# Side-chain substitutions in a minibinder against Cerebellin 10

Target, Cerebellin 10 from Kryptolebias marmoratus (possibly a single domain): NQTAEIERLKKNEEVKRVALSAALTVKETSIFGPYNTLTHAVFKNVLTNVGNAYNGETGFFTAPVKGAYHFEVHILSPVGSGYTAGAALMKNGQRTFTAYESQTSNYQSSSNGVILVLEVGDRVSVSATPNSKIFDNQNNHSTFSGHLLFTM

Starting minibinder, 87 residues: MEDRVFEVESENKKVLVRGVIVDDELYITHEELVSEDDDDDYPDIGEEEEIADKAFKLLKENVDDEELYEKLKEKLLKAIKSFFKNQ

Co-folded model of the target and the binder:
Amino acid sequence: NQTAEIERLKKNEEVKRVALSAALTVKETSIFGPYNTLTHAVFKNVLTNVGNAYNGETGFFTAPVKGAYHFEVHILSPVGSGYTAGAALMKNGQRTFTAYESQTSNYQSSSNGVILVLEVGDRVSVSATPNSKIFDNQNNHSTFSGHLLFTM
Amino acid sequence: MEDRVFEVESENKKVLVRGVIVDDELYITHEELVSEDDDDDYPDIGEEEEIADKAFKLLKENVDDEELYEKLKEKLLKAIKSFFKNQ
């Protein structure tokens, strides 16, 4: 039945639409950190949330389908004076990849990207590393983004 | 339990504390709002107590399980104390 097959294909295509971009702060100039422990950062300014897999109130991305996902973290930080520009991408509470910079300029940026194979319900988030600061204002300097590459 | 979020703002609105409960874990952060006209340099022990009282009330409202509440209450207390540096 071509009609049933068309509807199946449409449904399969809809579940593949998963994309996130979020910035750290909505309005105010804000510096997150420093903390002396790995600390969860909520990227609350949700710019893109196709598929509704990211919750801007909790700061967690939850995989809606099994698949390969691409994530990136881009941060701007007032480094120097003993502080670092570090943020880790977390999977189910475990560190996977870290963006890190420790130069002595006024502001520095660091970033890193990762492709993760996720099961349905896996949680992905960003945590500041110990002794790190993350800066943002209304210009979206520090972001967390990701998207589904393909289902598995 | 389902995911939960609560926020506490100090009365002077310079401090926002956010609690996030996901997978029965509590994540606590704070923001200090930066003001261009900040001639208000107070050591504020009362602010810590104010935030703590409000945060515990909200935690209790968001966690029905008493055993889980007591576990998360300890984490909340430690985090708030660290935010305000012993005054």

The target site combines strand residues Ser30, Ile31, Phe32 and Arg123 with loop residues including Tyr35, His40, Lys44, Glu57, Thr58 and Phe60. The binder faces it with three strands, adjoining loops and part of its second helix. Every structure and binding outcome here is computed rather than measured. Each round changes the binder and is compared with the working design, the best so far.

## The loop after strand 3

Round 1 makes V34P, and predicted affinity is higher. The binder's Val34 only grazes the target's Thr29, and proline makes no lasting contact, although the binder settles into a different position. The contacts do not explain the gain; proline may help by stiffening the loop. V34P enters the working design.

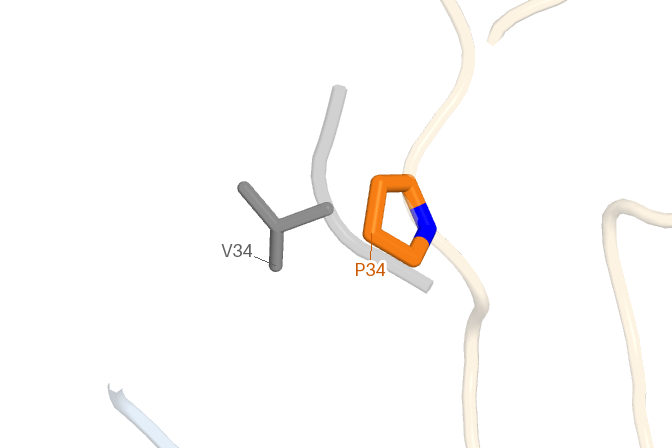
V34P, with the old binder overlaid on the new pose and no target residue near enough to draw; close-ups show old side chains in gray, new ones in orange and target residues in blue. In every panel, a dashed line is a polar contact in that particular model; the text follows the consensus of the predictions, so the two can differ.

With L33Y in round 2, predicted affinity is lower. Leucine has no persistent partner, whereas tyrosine rests against the target's Lys27 and Ser30. The binder's Glu32 also gains a backbone hydrogen bond to target Ile31, and its Pro34 reaches target Thr29. These added contacts leave the decline unexplained, and leucine stays.

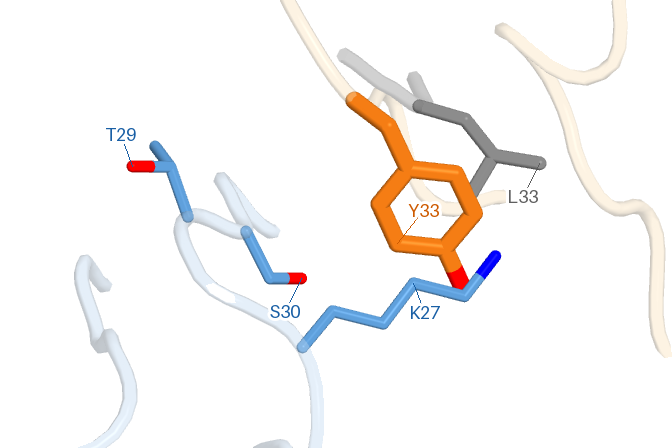
L33Y near target Lys27, Thr29 and Ser30, with the old binder overlaid on the new pose.

## Around the target's Tyr35, Arg123 and Glu57

Round 3 combines D3P+H30L+D41F, and predicted affinity is far lower. Beforehand, the binder's Asp3 forms a salt bridge with target Arg123, its His30 hydrogen-bonds to and lies against target Tyr35, and its Asp41 has no regular partner. Afterwards, the binder cannot be placed reliably. This round cannot apportion blame, and all three substitutions are dropped.

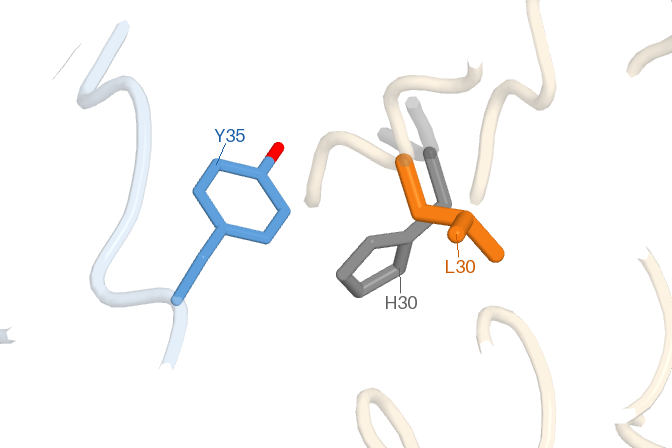
H30L and the target's Tyr35.

F83E, in helix 2, gives lower predicted affinity in round 4. Glutamate still touches the target's Tyr35, but the binder's His30 loses its packing and one hydrogen bond there. A carboxylate probably supports this aromatic cluster less well than a ring does, so phenylalanine is retained.

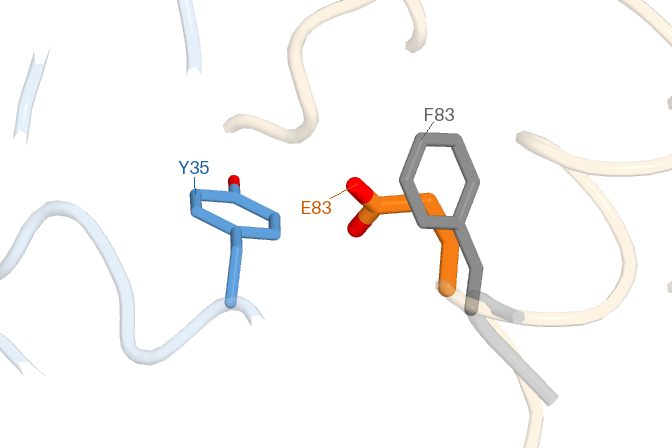
F83E beside the target's Tyr35.

Round 5 tests D3P alone, and predicted affinity is much lower. Proline cannot reproduce aspartate's salt bridge to the target's Arg123, and again no dependable binding arrangement emerges. This substitution is enough to produce a drop like that of round 3, and it is discarded.

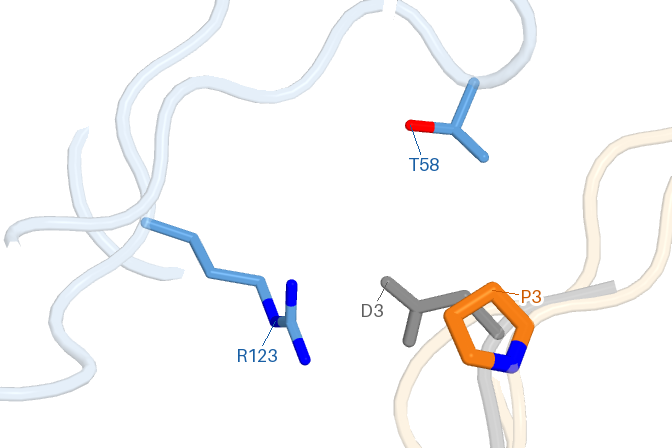
D3P with target Thr58 and Arg123.

Predicted affinity is lower with R18A in round 6. The strand 2 arginine lies against the target's similarly charged Lys44, but forms a salt bridge and a hydrogen bond with target Glu57. Alanine reaches neither, and the binder's Thr29 loses touch with target Phe32. The lost contacts apparently outweigh any relief from repulsion, so arginine remains.

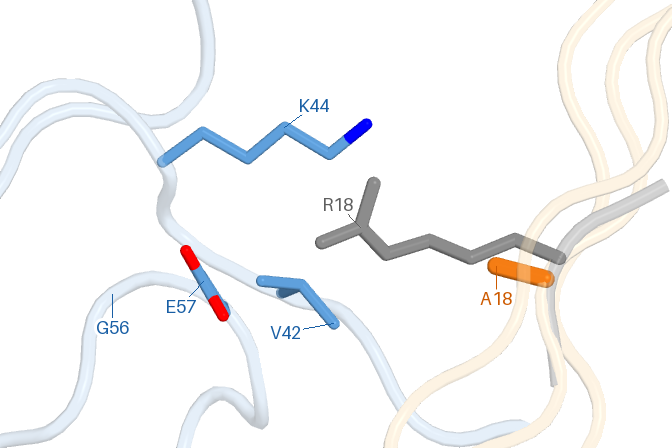
R18A with target Val42, Lys44, Gly56 and Glu57.

## Strand 3 and helix 1

Round 7 introduces T29S+E32Y+L33Y, and predicted affinity is higher. Serine preserves threonine's contact with the target's Phe32. The binder's Tyr32, replacing an unengaged glutamate, lies against target Ile31 and pairs with its backbone, while Tyr33 meets target Lys27 and Ser30.

The binder also repositions. Its Arg18 exchanges target Glu57 for Val42, its Glu7 forms a salt bridge with target Lys44, and its Pro34 reaches target Thr29, while its Val20 leaves target Phe60. L33Y alone lowered predicted affinity, so the gain needs at least one of the other substitutions, but neither is isolated. All three are carried forward.

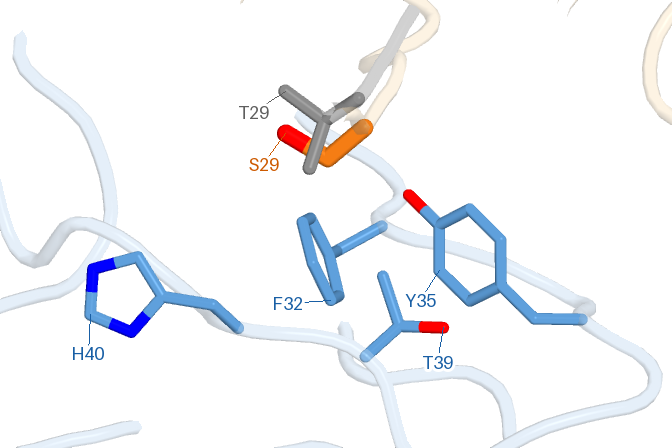
T29S with target Phe32, Tyr35, Thr39 and His40.

In round 8, H30L leaves predicted affinity far lower. Leucine keeps the backbone hydrogen bond to the target's Tyr35 but loses histidine's side-chain packing there. A branched hydrophobic group seems a poor replacement for the polar ring, and it is rejected.

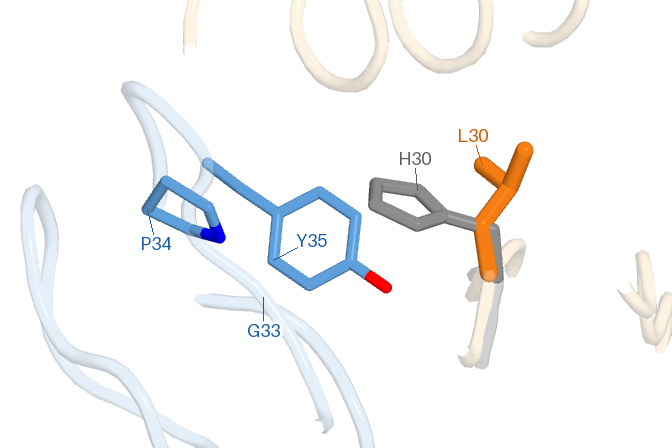
H30L beside target Gly33, Pro34 and Tyr35.

Round 9 makes F56L in helix 1, with predicted affinity essentially unchanged. Neither side chain engages the target, which probably explains the tolerance. The binder's Phe83 regains contact with target Tyr35 to no clear benefit, and the working design keeps Phe56.

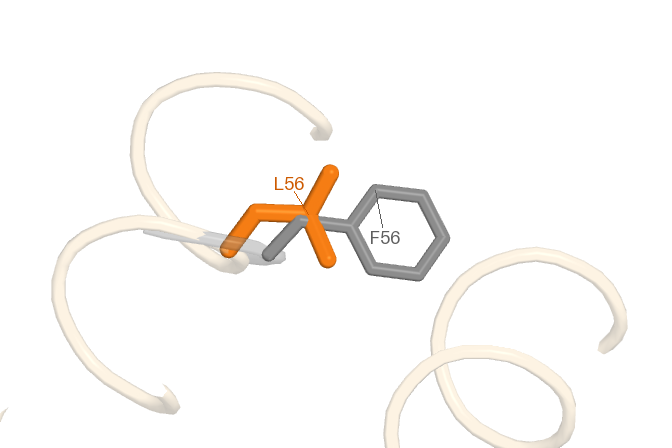
F56L, with no target residue near enough to draw.

## The Thr58, Phe60 and Arg123 patch, and the Phe32 surface

V22E in round 10 gives much lower predicted affinity. The strand 2 valine nestles against the target's Thr58, Phe60 and Arg123. Glutamate keeps Phe60 and forms a salt bridge to Arg123, but loses Thr58, while the binder's Asp23 loses its own bridge to that arginine. The new charge appears to displace an existing ion pair at the expense of nonpolar packing. Valine stays.

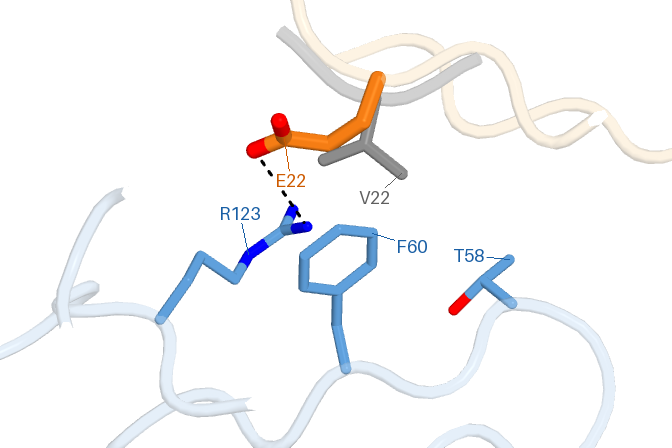
V22E with target Thr58, Phe60 and Arg123.

Round 11 tries D3I, and predicted affinity is far lower. Isoleucine touches the target's Thr58 in place of the salt bridge to Arg123, and the binder's Val22 loses its contact with Thr58. A new bridge from binder Glu9 to target Lys27 evidently fails to compensate, and the substitution is dropped.

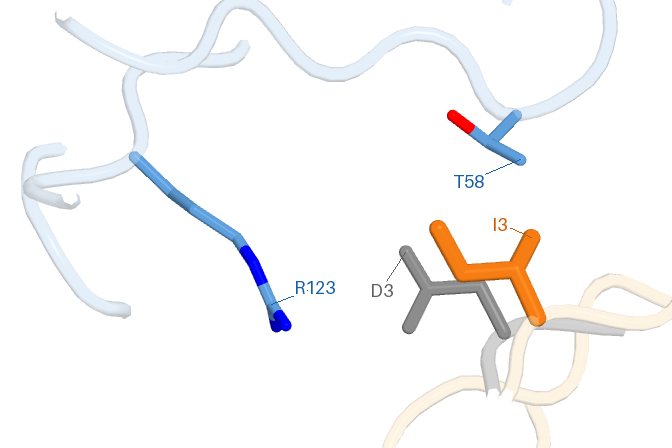
D3I with target Thr58 and Arg123.

Predicted affinity is about the same after E31L in round 12. The strand 3 glutamate only brushes the target's Ser30, Ile31, Phe32 and Val42. Leucine makes firmer contact with Phe32, while the binder's Arg18 loses its packing against target Lys44. With no net gain, glutamate is kept.

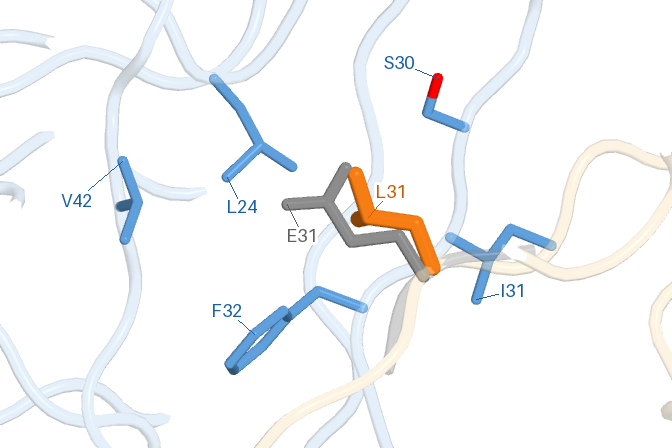
E31L with target Leu24, Ser30, Ile31, Phe32 and Val42.

Round 13 makes D3N, and predicted affinity is again much lower. Asparagine is close to aspartate in size but uncharged. Like isoleucine, it touches the target's Thr58 and forgoes the bridge to Arg123. Together with the proline and isoleucine results, this suggests that the negative charge is what matters, and Asp3 remains.

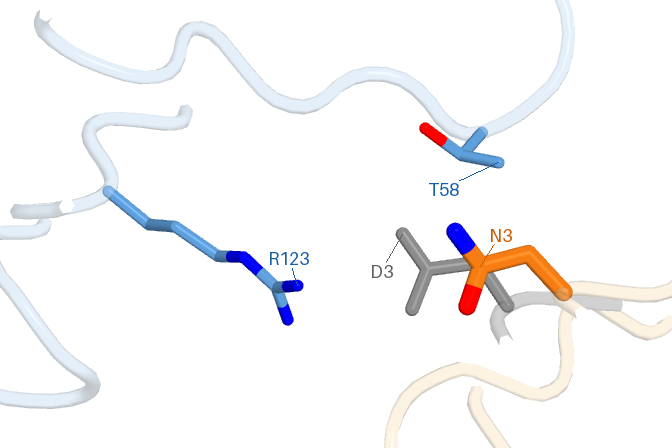
D3N with target Thr58 and Arg123.

## Strand 3 beside the target's Tyr35

With H30K in round 14, predicted affinity is higher. Lysine retains the backbone hydrogen bond to the target's Tyr35 without histidine's packing. Elsewhere, the binder's Asp41 gains a salt bridge to target Lys133, and its Phe83 meets Tyr35. Leucine also lost the packing and fared poorly, so lysine's charge may compensate indirectly, perhaps by organizing the binder's acidic loop. H30K joins the working design.

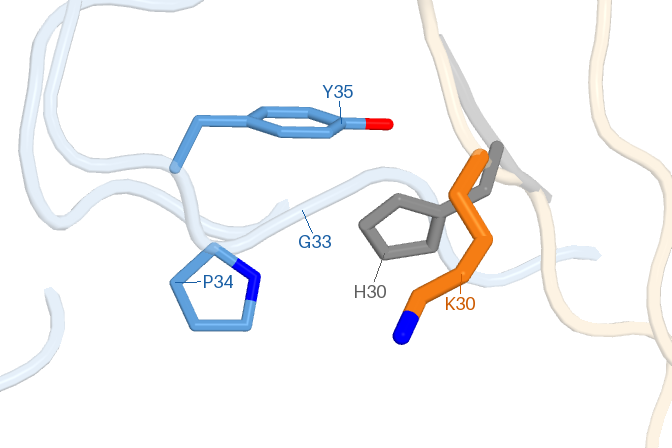
H30K beside target Gly33, Pro34 and Tyr35.

K30Q follows in round 15, and predicted affinity is far lower. The backbone bond to the target's Tyr35 survives, but the bridge from binder Asp41 to target Lys133 disappears. A long polar side chain seems insufficient without the positive charge, so lysine is retained.

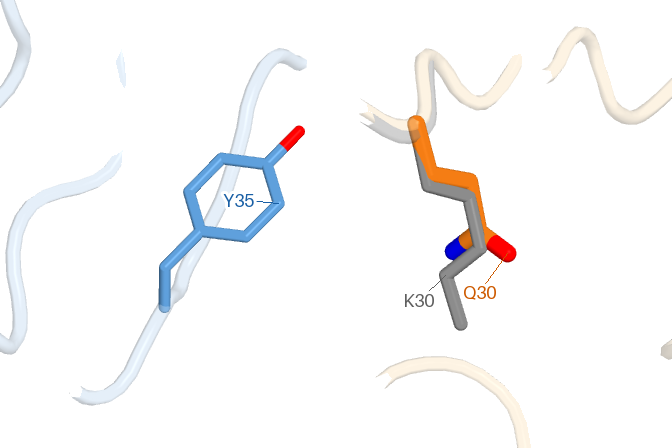
K30Q and the target's Tyr35.

Round 16 applies E31L to the design carrying Lys30, and predicted affinity is much lower. Glutamate now rests against the target's Phe32; leucine instead makes a backbone hydrogen bond to target Tyr35 as the binder moves. The binder's Arg18 returns from target Val42 to Glu57, and its Glu7 loses the bridge to target Lys44, reversing part of the round 7 rearrangement. The contrast with round 12 suggests that this position depends on its neighbor. Glutamate stays.

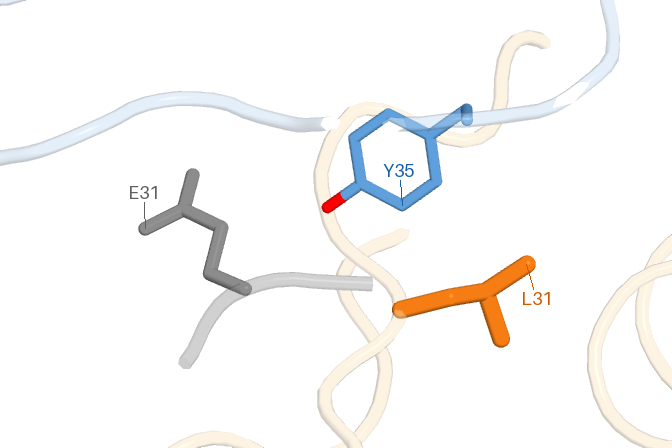
E31L and the target's Tyr35, with the old binder overlaid on the new pose.

## What the target favors

The best design is that of round 14, carrying T29S+H30K+E32Y+L33Y+V34P. Its interface is modelled with confidence, and its predicted affinity is far higher than at the start.

Final sequence: MEDRVFEVESENKKVLVRGVIVDDELYISKEYYPSEDDDDDYPDIGEEEEIADKAFKLLKENVDDEELYEKLKEKLLKAIKSFFKNQ

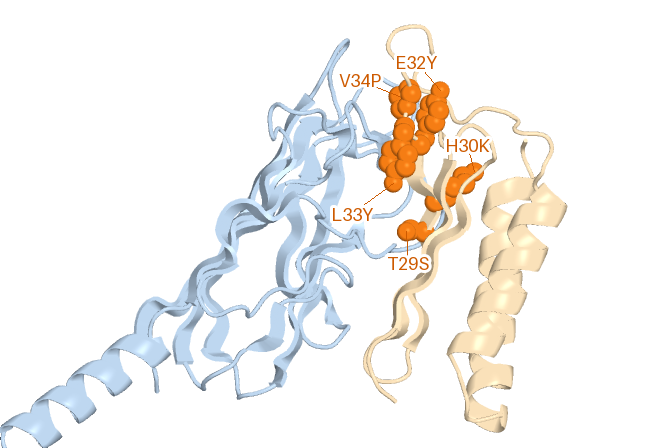
The final complex, with the target in pale blue, the binder in pale orange and side chains that differ from the start as orange spheres.

The predictions favor an acidic residue at binder position 3, opposite the target's Arg123, and a compact nonpolar one at 22, against target Thr58 and Phe60. They favor arginine over alanine at 18 and an aromatic ring at 83, near target Tyr35. At position 30, lysine does best and histidine comes next. Along the target's Lys27 to Phe32 stretch, they favor binder Ser29, Tyr32 and Tyr33 as a set, with Pro34 following.

The changes to avoid are removing the charge at binder position 3, introducing glutamate at 22 or 83, placing leucine or glutamine at 30, and putting leucine at 31 beside Lys30. Added contacts alone do not ensure higher predicted affinity, and a substitution is best reassessed whenever its neighbors change.